# Designing a minibinder against the methyltransferase RsmD

The target is the 16S rRNA (guanine(966)-N(2))-methyltransferase RsmD from Actinomycetes, and its site poses a problem of mixed charge. A helix bearing polar and nonpolar side chains lies between basic residues on a strand and acidic residues in and around a loop. A binder, here 67 residues long, has to meet all of these surfaces at once.

Target sequence: MTRIVAGSAGGRRLEVPPKGTRPTSERVREALFNSLETMLDIEGLRVLDLYGGSGALGFEALSRGAGHATFVESDRRAAQVLKRNATALGFRDVRVEQAKAETLTATTADEPYDVVLADPPYDLSAELLQRVLDGLVAHGWVGPGSVVVVERAVRSGDPEWPAPLEAVRSKRYGDTAVHWAVIDER

Starting binder sequence: EFEPDADDLRDISNNTVSQYERYVRAVAEGASLEEQEDHLRKFLRQLPKMAEVLEQDLRVRRERAAQ

Computed backbone of the complex, before any changes:
Amino acid sequence: MTRIVAGSAGGRRLEVPPKGTRPTSERVREALFNSLETMLDIEGLRVLDLYGGSGALGFEALSRGAGHATFVESDRRAAQVLKRNATALGFRDVRVEQAKAETLTATTADEPYDVVLADPPYDLSAELLQRVLDGLVAHGWVGPGSVVVVERAVRSGDPEWPAPLEAVRSKRYGDTAVHWAVIDER
Amino acid sequence: EFEPDADDLRDISNNTVSQYERYVRAVAEGASLEEQEDHLRKFLRQLPKMAEVLEQDLRVRRERAAQ
């Protein structure tokens, strides 16, 4: 059972997609967002959740005060679950893009996001993740002041951040690592 | 359960203090009321979070010193 940790929807449960979806650890999500909130004030920010799943990351951001969340999810049933969760939680500023992350980020963004969250499936290749990260920079999905957070299995190694994204930290939570990069506002 | 590290301490302190400094500057320079209020509200949102992070840091330091 996947639960929102804190904020306006704290304690609320999320519908999870059909079999095969790995729920993000509640403990890892709590630590991730507590650290994220030391780095920035999330109130009103635009969030991109690249591997939506049940929406655990993007809905946590909305619950903590984000002004908008776009969820990217390639699986039709999971995308429908995201829409139902948004409705059930009462979040209005939600967009669900049924697409592969690498396909969407290869297109030009309308405007950059302040926070990009990525918890890809464990079997996603490092090469494919790298293409997604390159696309974020190349096609305007991030800009000055943006923060990108990637959750990966420890054994998958560190992401290679395309300039101007600069790695600022990595933290390990058992077999899961969380990696942060930023684009300097200056 | 949150155990802040040095990065968390630096970030929460810098971001909180910076919003207060921006508020003070906006007042001194006669910026719009909307700009002044924006900085002050950001500071006020961050201040309780800073207090929580520092209390958690103090707890962790006390536990380590007791070992």

All structures and binding effects described here are computed, not measured.

In the starting model, the binder's N-terminal loop and first helix face target residues N34, S35, T38 and M39, along with the basic pair R169 and K171. Its second helix faces the target's acidic E37, D41 and E43. Each variant carries one binder mutation and is compared with the best design so far.

## 1. D11->R

D11->R, in the binder's first helix, is predicted to diminish binding. The aspartate packs against target T38 and M39 and forms a salt bridge with R169. Arginine puts a longer, positive side chain beside that target arginine, so repulsion or crowding is plausible, though the variant cannot be placed reliably. D11 stays.

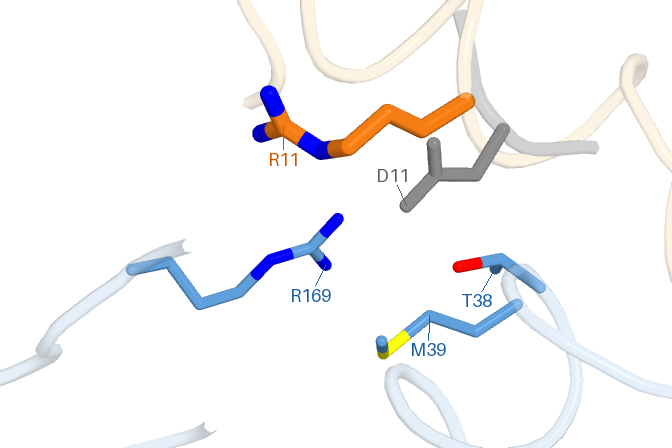
D11->R laid onto the earlier design's pose, with the old side chain gray, the new one orange, and target T38, M39 and R169 blue. Dashes in these pictures mark polar contacts in a single prediction; the text counts only contacts that most of the models share.

## 2. D7->E

D7->E, also in the first helix, leaves predicted affinity about the same. D7 rests against target R169 without a salt bridge, and glutamate offers the same charge with more reach. The variant's pose is too uncertain to show whether that reach is used, and the mutation is not kept.

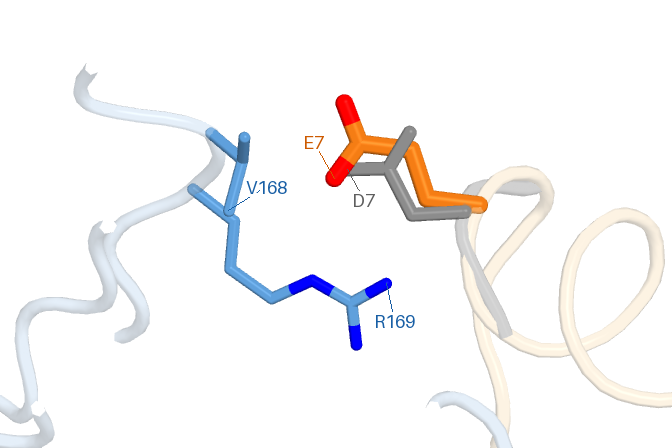
D7->E near target V168 and R169.

## 3. D5->W

For D5->W, in the N-terminal loop, the predicted effect is negative. D5 forms a salt bridge with target K171, which a bulky, neutral indole cannot reproduce. Losing that charge pair is the likely cost, although there is no dependable model of the new complex. The aspartate remains.

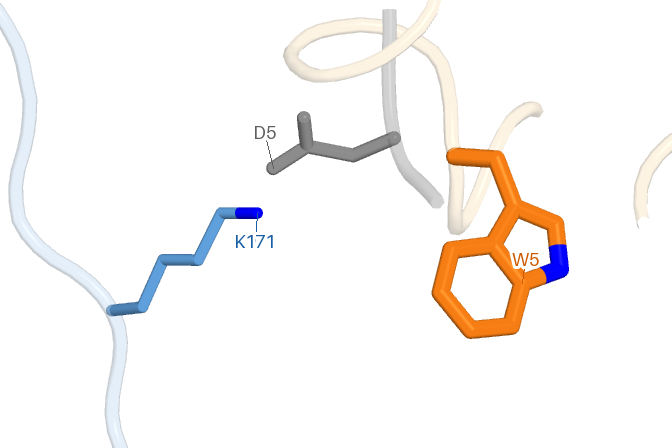
D5->W beside target K171.

## 4. F2->L

F2->L, further out on the same loop, is predicted to be harmful. The phenylalanine lies against N34 on the target helix. Leucine is still hydrophobic but smaller and not flat, so it may cover that surface less well. With the pose unresolved, this is only an inference. The variant is set aside.

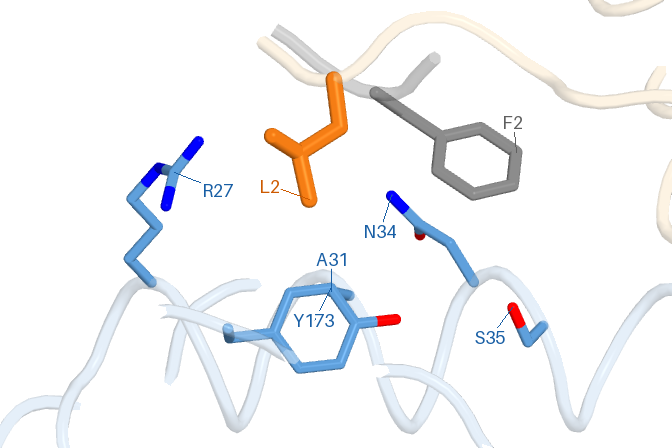
F2->L with target R27, A31, N34, S35 and Y173.

## 5. K49->R

K49->R, in the second helix, is predicted to be harmless, with no gain either. The lysine forms a salt bridge with target E37. Arginine preserves the positive charge, which may explain the tie, but its placement is uncertain. K49 is retained.

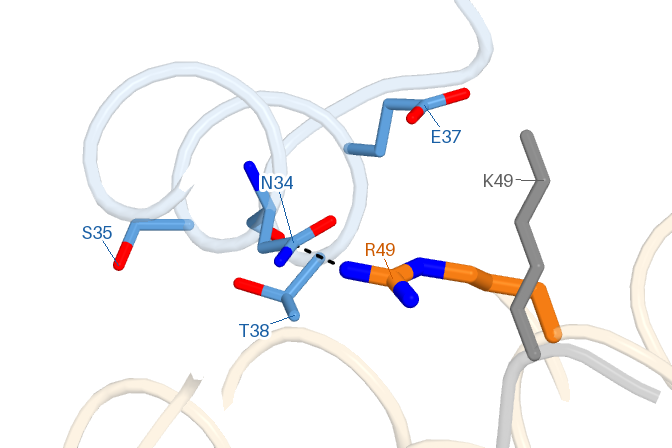
K49->R with target N34, S35, E37 and T38.

## 6. D11->N

D11->N is predicted to boost binding. Asparagine keeps the packing against target T38 and M39 but gives up the salt bridge to R169. That arginine now pairs with binder D5, and its unfavorable closeness to binder R10 disappears.

Position 11 apparently does not need a negative charge. Taken with D11->R, the result suggests that a compact, neutral side chain fits here and lets R169 settle among better partners. This variant becomes the best design so far.

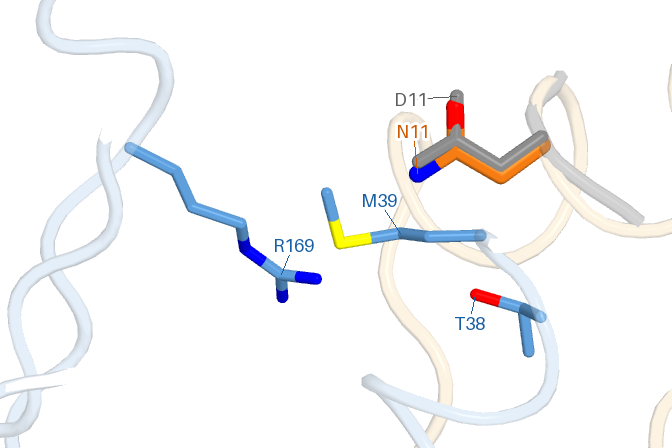
D11->N with target T38, M39 and R169.

## 7. D7->E

With N11 in place, D7->E again has a neutral predicted effect. The aspartate only grazes target R169, whereas the longer glutamate packs against it. No salt bridge results, and the closer contact seems to add little. D7 stays.

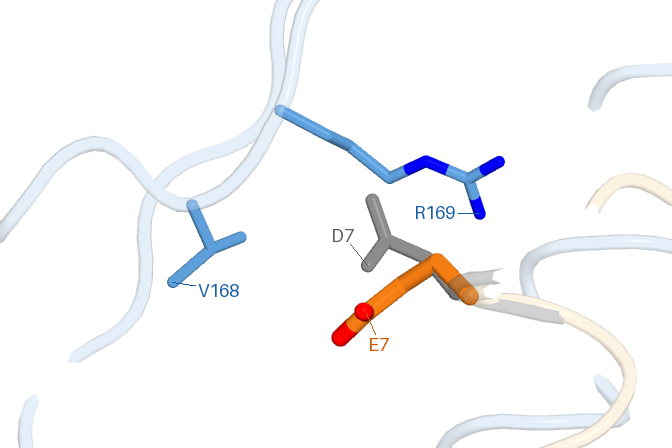
D7->E alongside target V168 and R169.

## 8. F2->W

Predicted affinity is higher with F2->W. In the best design so far, F2 packs against target A31 and N34, and tryptophan has the same partners. The contacts alone therefore do not explain the gain, but a broader ring may cover this stretch of helix more fully. That reading also fits the loss with the smaller leucine. W2 is carried forward with N11.

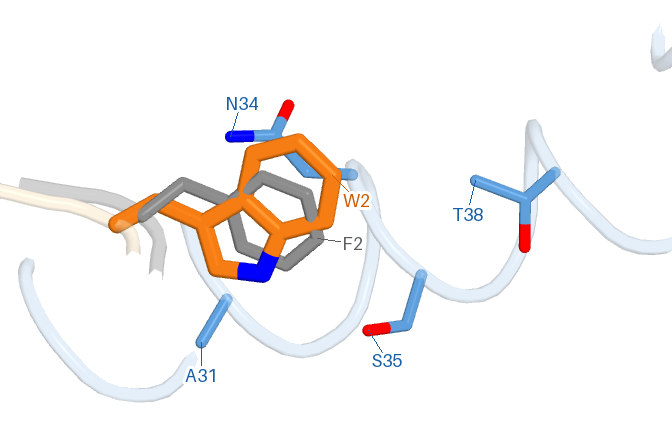
F2->W with target A31, N34, S35 and T38.

## 9. D8->A

D8->A, in the first helix, is predicted to diminish binding sharply. D8 packs against target S35, hydrogen-bonds to it and forms a salt bridge with R169, linking the target's helix and strand. A methyl group can make neither polar interaction, which probably accounts for the loss. The variant has no reliable pose and is dropped.

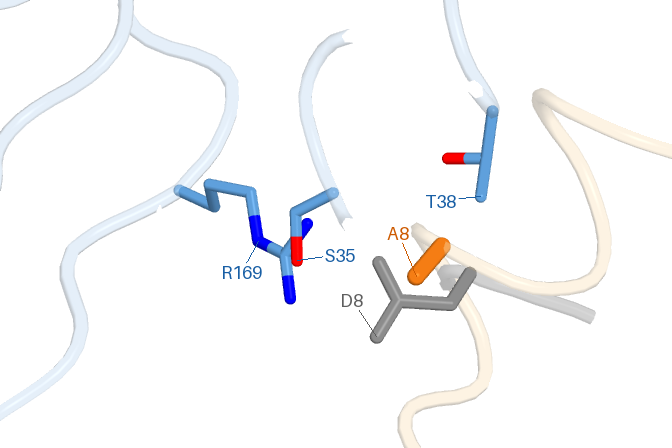
D8->A laid onto the earlier design's pose, with target S35, T38 and R169.

## 10. D8->Y

The predicted effect of D8->Y is strongly negative. Tyrosine can form hydrogen bonds, but it has no charge for target R169 and holds its hydroxyl much further out than the carboxylate that meets S35. Its actual placement is unclear. Since both a small and a large neutral replacement fare badly, the short acidic side chain itself seems to matter. D8 is kept.

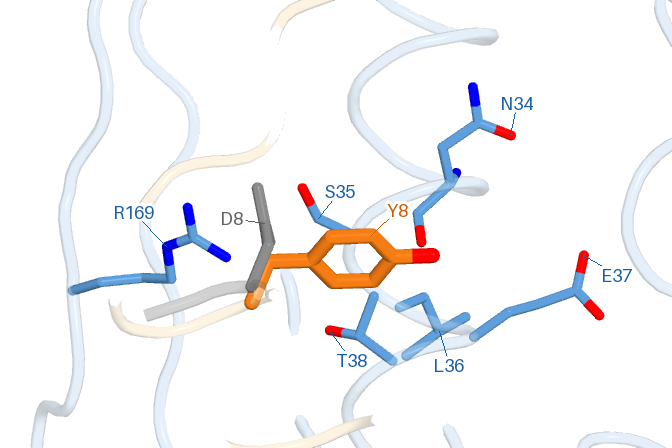
D8->Y laid onto the earlier design's pose, with target N34, S35, E37, T38 and R169.

## 11. K49->D

Predicted affinity is far lower with K49->D. The lysine's salt-bridge partner is target E37, so the mutation would turn an attraction into a meeting of two acids. No trustworthy pose confirms this, but it agrees with the earlier tolerance of arginine. The lysine stays.

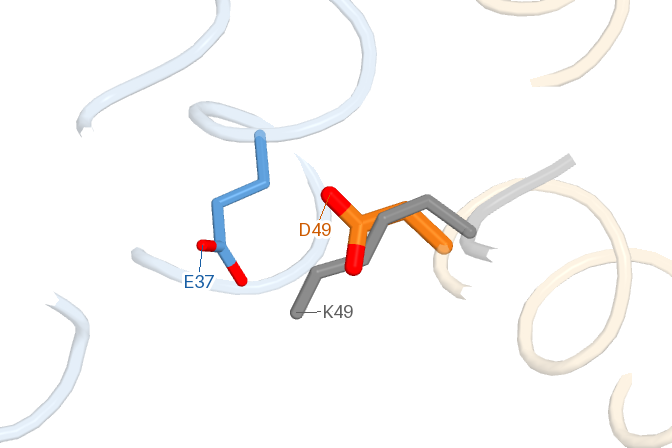
K49->D beside target E37.

## 12. Q46->M

Q46->M, in the second helix, is predicted to boost binding substantially. The glutamine makes only glancing contact with target E37, L40 and D41, while methionine packs against D41. Other contacts appear too: binder R45 packs against D41, binder N15 meets target M39, and binder R22 forms a salt bridge with target E185.

Methionine cannot pair with an acid's charge, but its flexible, nonpolar chain can lie against the residue's carbon atoms. The spread of new contacts suggests that this helps both binder helices seat more closely. M46 joins W2 and N11 in the best design so far.

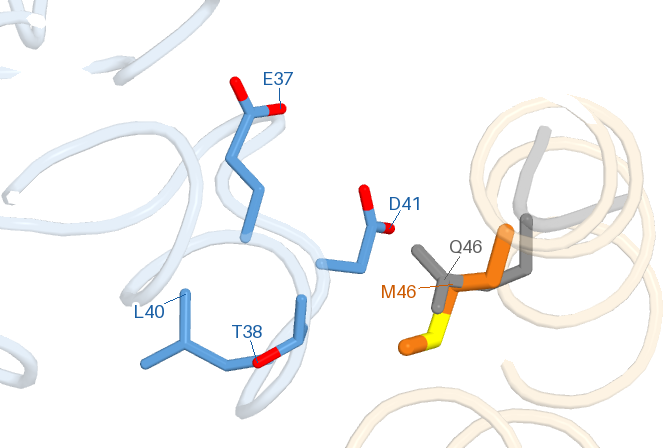
Q46->M with target E37, T38, L40 and D41.

## 13. K49->R

In the M46 background, K49->R is predicted to be harmful. The lysine now packs against target E37 without a salt bridge. Arginine keeps that contact, adds packing against target N34 and hydrogen-bonds to its backbone. However, the backbone hydrogen bond between binder I12 and target T38 is lost, as is the bridge from binder R22 to target E185.

The local gain seems to come at the expense of the first helix. A substitution tolerated earlier may thus become costly once the fit changes. K49 remains.

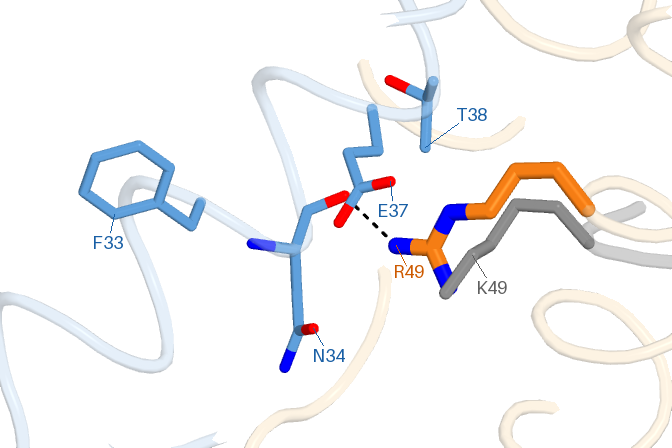
K49->R with target F33, N34, E37 and T38.

## 14. I12->Y

I12->Y, in the first helix, is predicted to be very harmful. I12 packs against target T38, and their backbones share a hydrogen bond. Tyrosine keeps the packing but loses that bond. Binder N11 gains a hydrogen bond to T38, yet binder N15 loses its bond to the target's M39 backbone, and binder R22 separates from target E185. The larger ring probably pushes the helix out of position. I12 is retained.

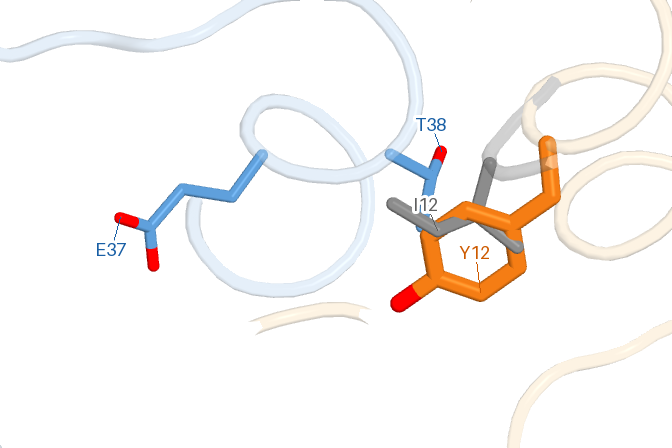
I12->Y with target E37 and T38.

## 15. D7->E

With W2, N11 and M46 present, D7->E leaves predicted binding essentially unchanged. Glutamate again turns a marginal contact with target R169 into packing, while binder D8 loses its packing against target S35. Either acid seems acceptable at position 7, and the mutation is not adopted.

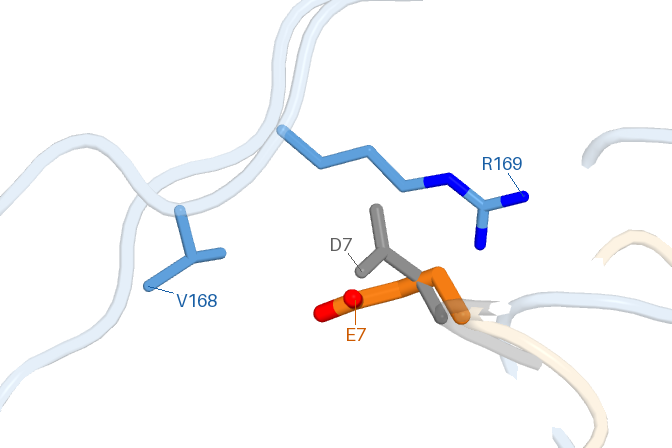
D7->E next to target V168 and R169.

## The resulting design

The overall best design is the variant from section 12, combining F2->W, D11->N and Q46->M. Its predicted affinity is far higher than that of the starting binder, and its interface is modelled with confidence.

Final binder sequence: EWEPDADDLRNISNNTVSQYERYVRAVAEGASLEEQEDHLRKFLRMLPKMAEVLEQDLRVRRERAAQ

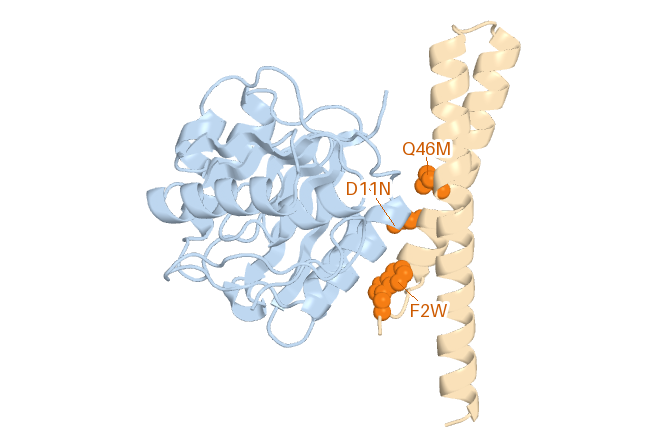
The final complex, with the target pale blue, the binder pale orange, and the side chains changed by F2->W, D11->N and Q46->M as orange spheres.

## What this target wants from a binder

On the basic side of the site, the predictions favor aspartate at binder position 8, linking target S35 and R169, and at position 5, pairing with R169 and K171. Position 7 accepts either acid, while position 11 does best with neutral asparagine against T38 and M39.

Along the target helix, they favor a broad aromatic ring at binder position 2, over A31 and N34. Isoleucine at position 12 appears to permit the close approach that lets binder I12 and N15 hydrogen-bond to the backbone of T38 and M39.

On the acidic side, they favor methionine at binder position 46 against D41 and lysine at position 49 against E37. Binder R45 and R22 supply modelled salt bridges to D41 and E185, and K42 also packs against D41, though none of these three positions is varied.

The predictions argue against removing the acids at positions 5 and 8, shrinking position 2 to leucine, or placing arginine at 11 or an acid at 49. They also disfavor larger side chains that disturb the backbone pairing at T38, as tyrosine at 12 and arginine at 49 do once M46 is in place.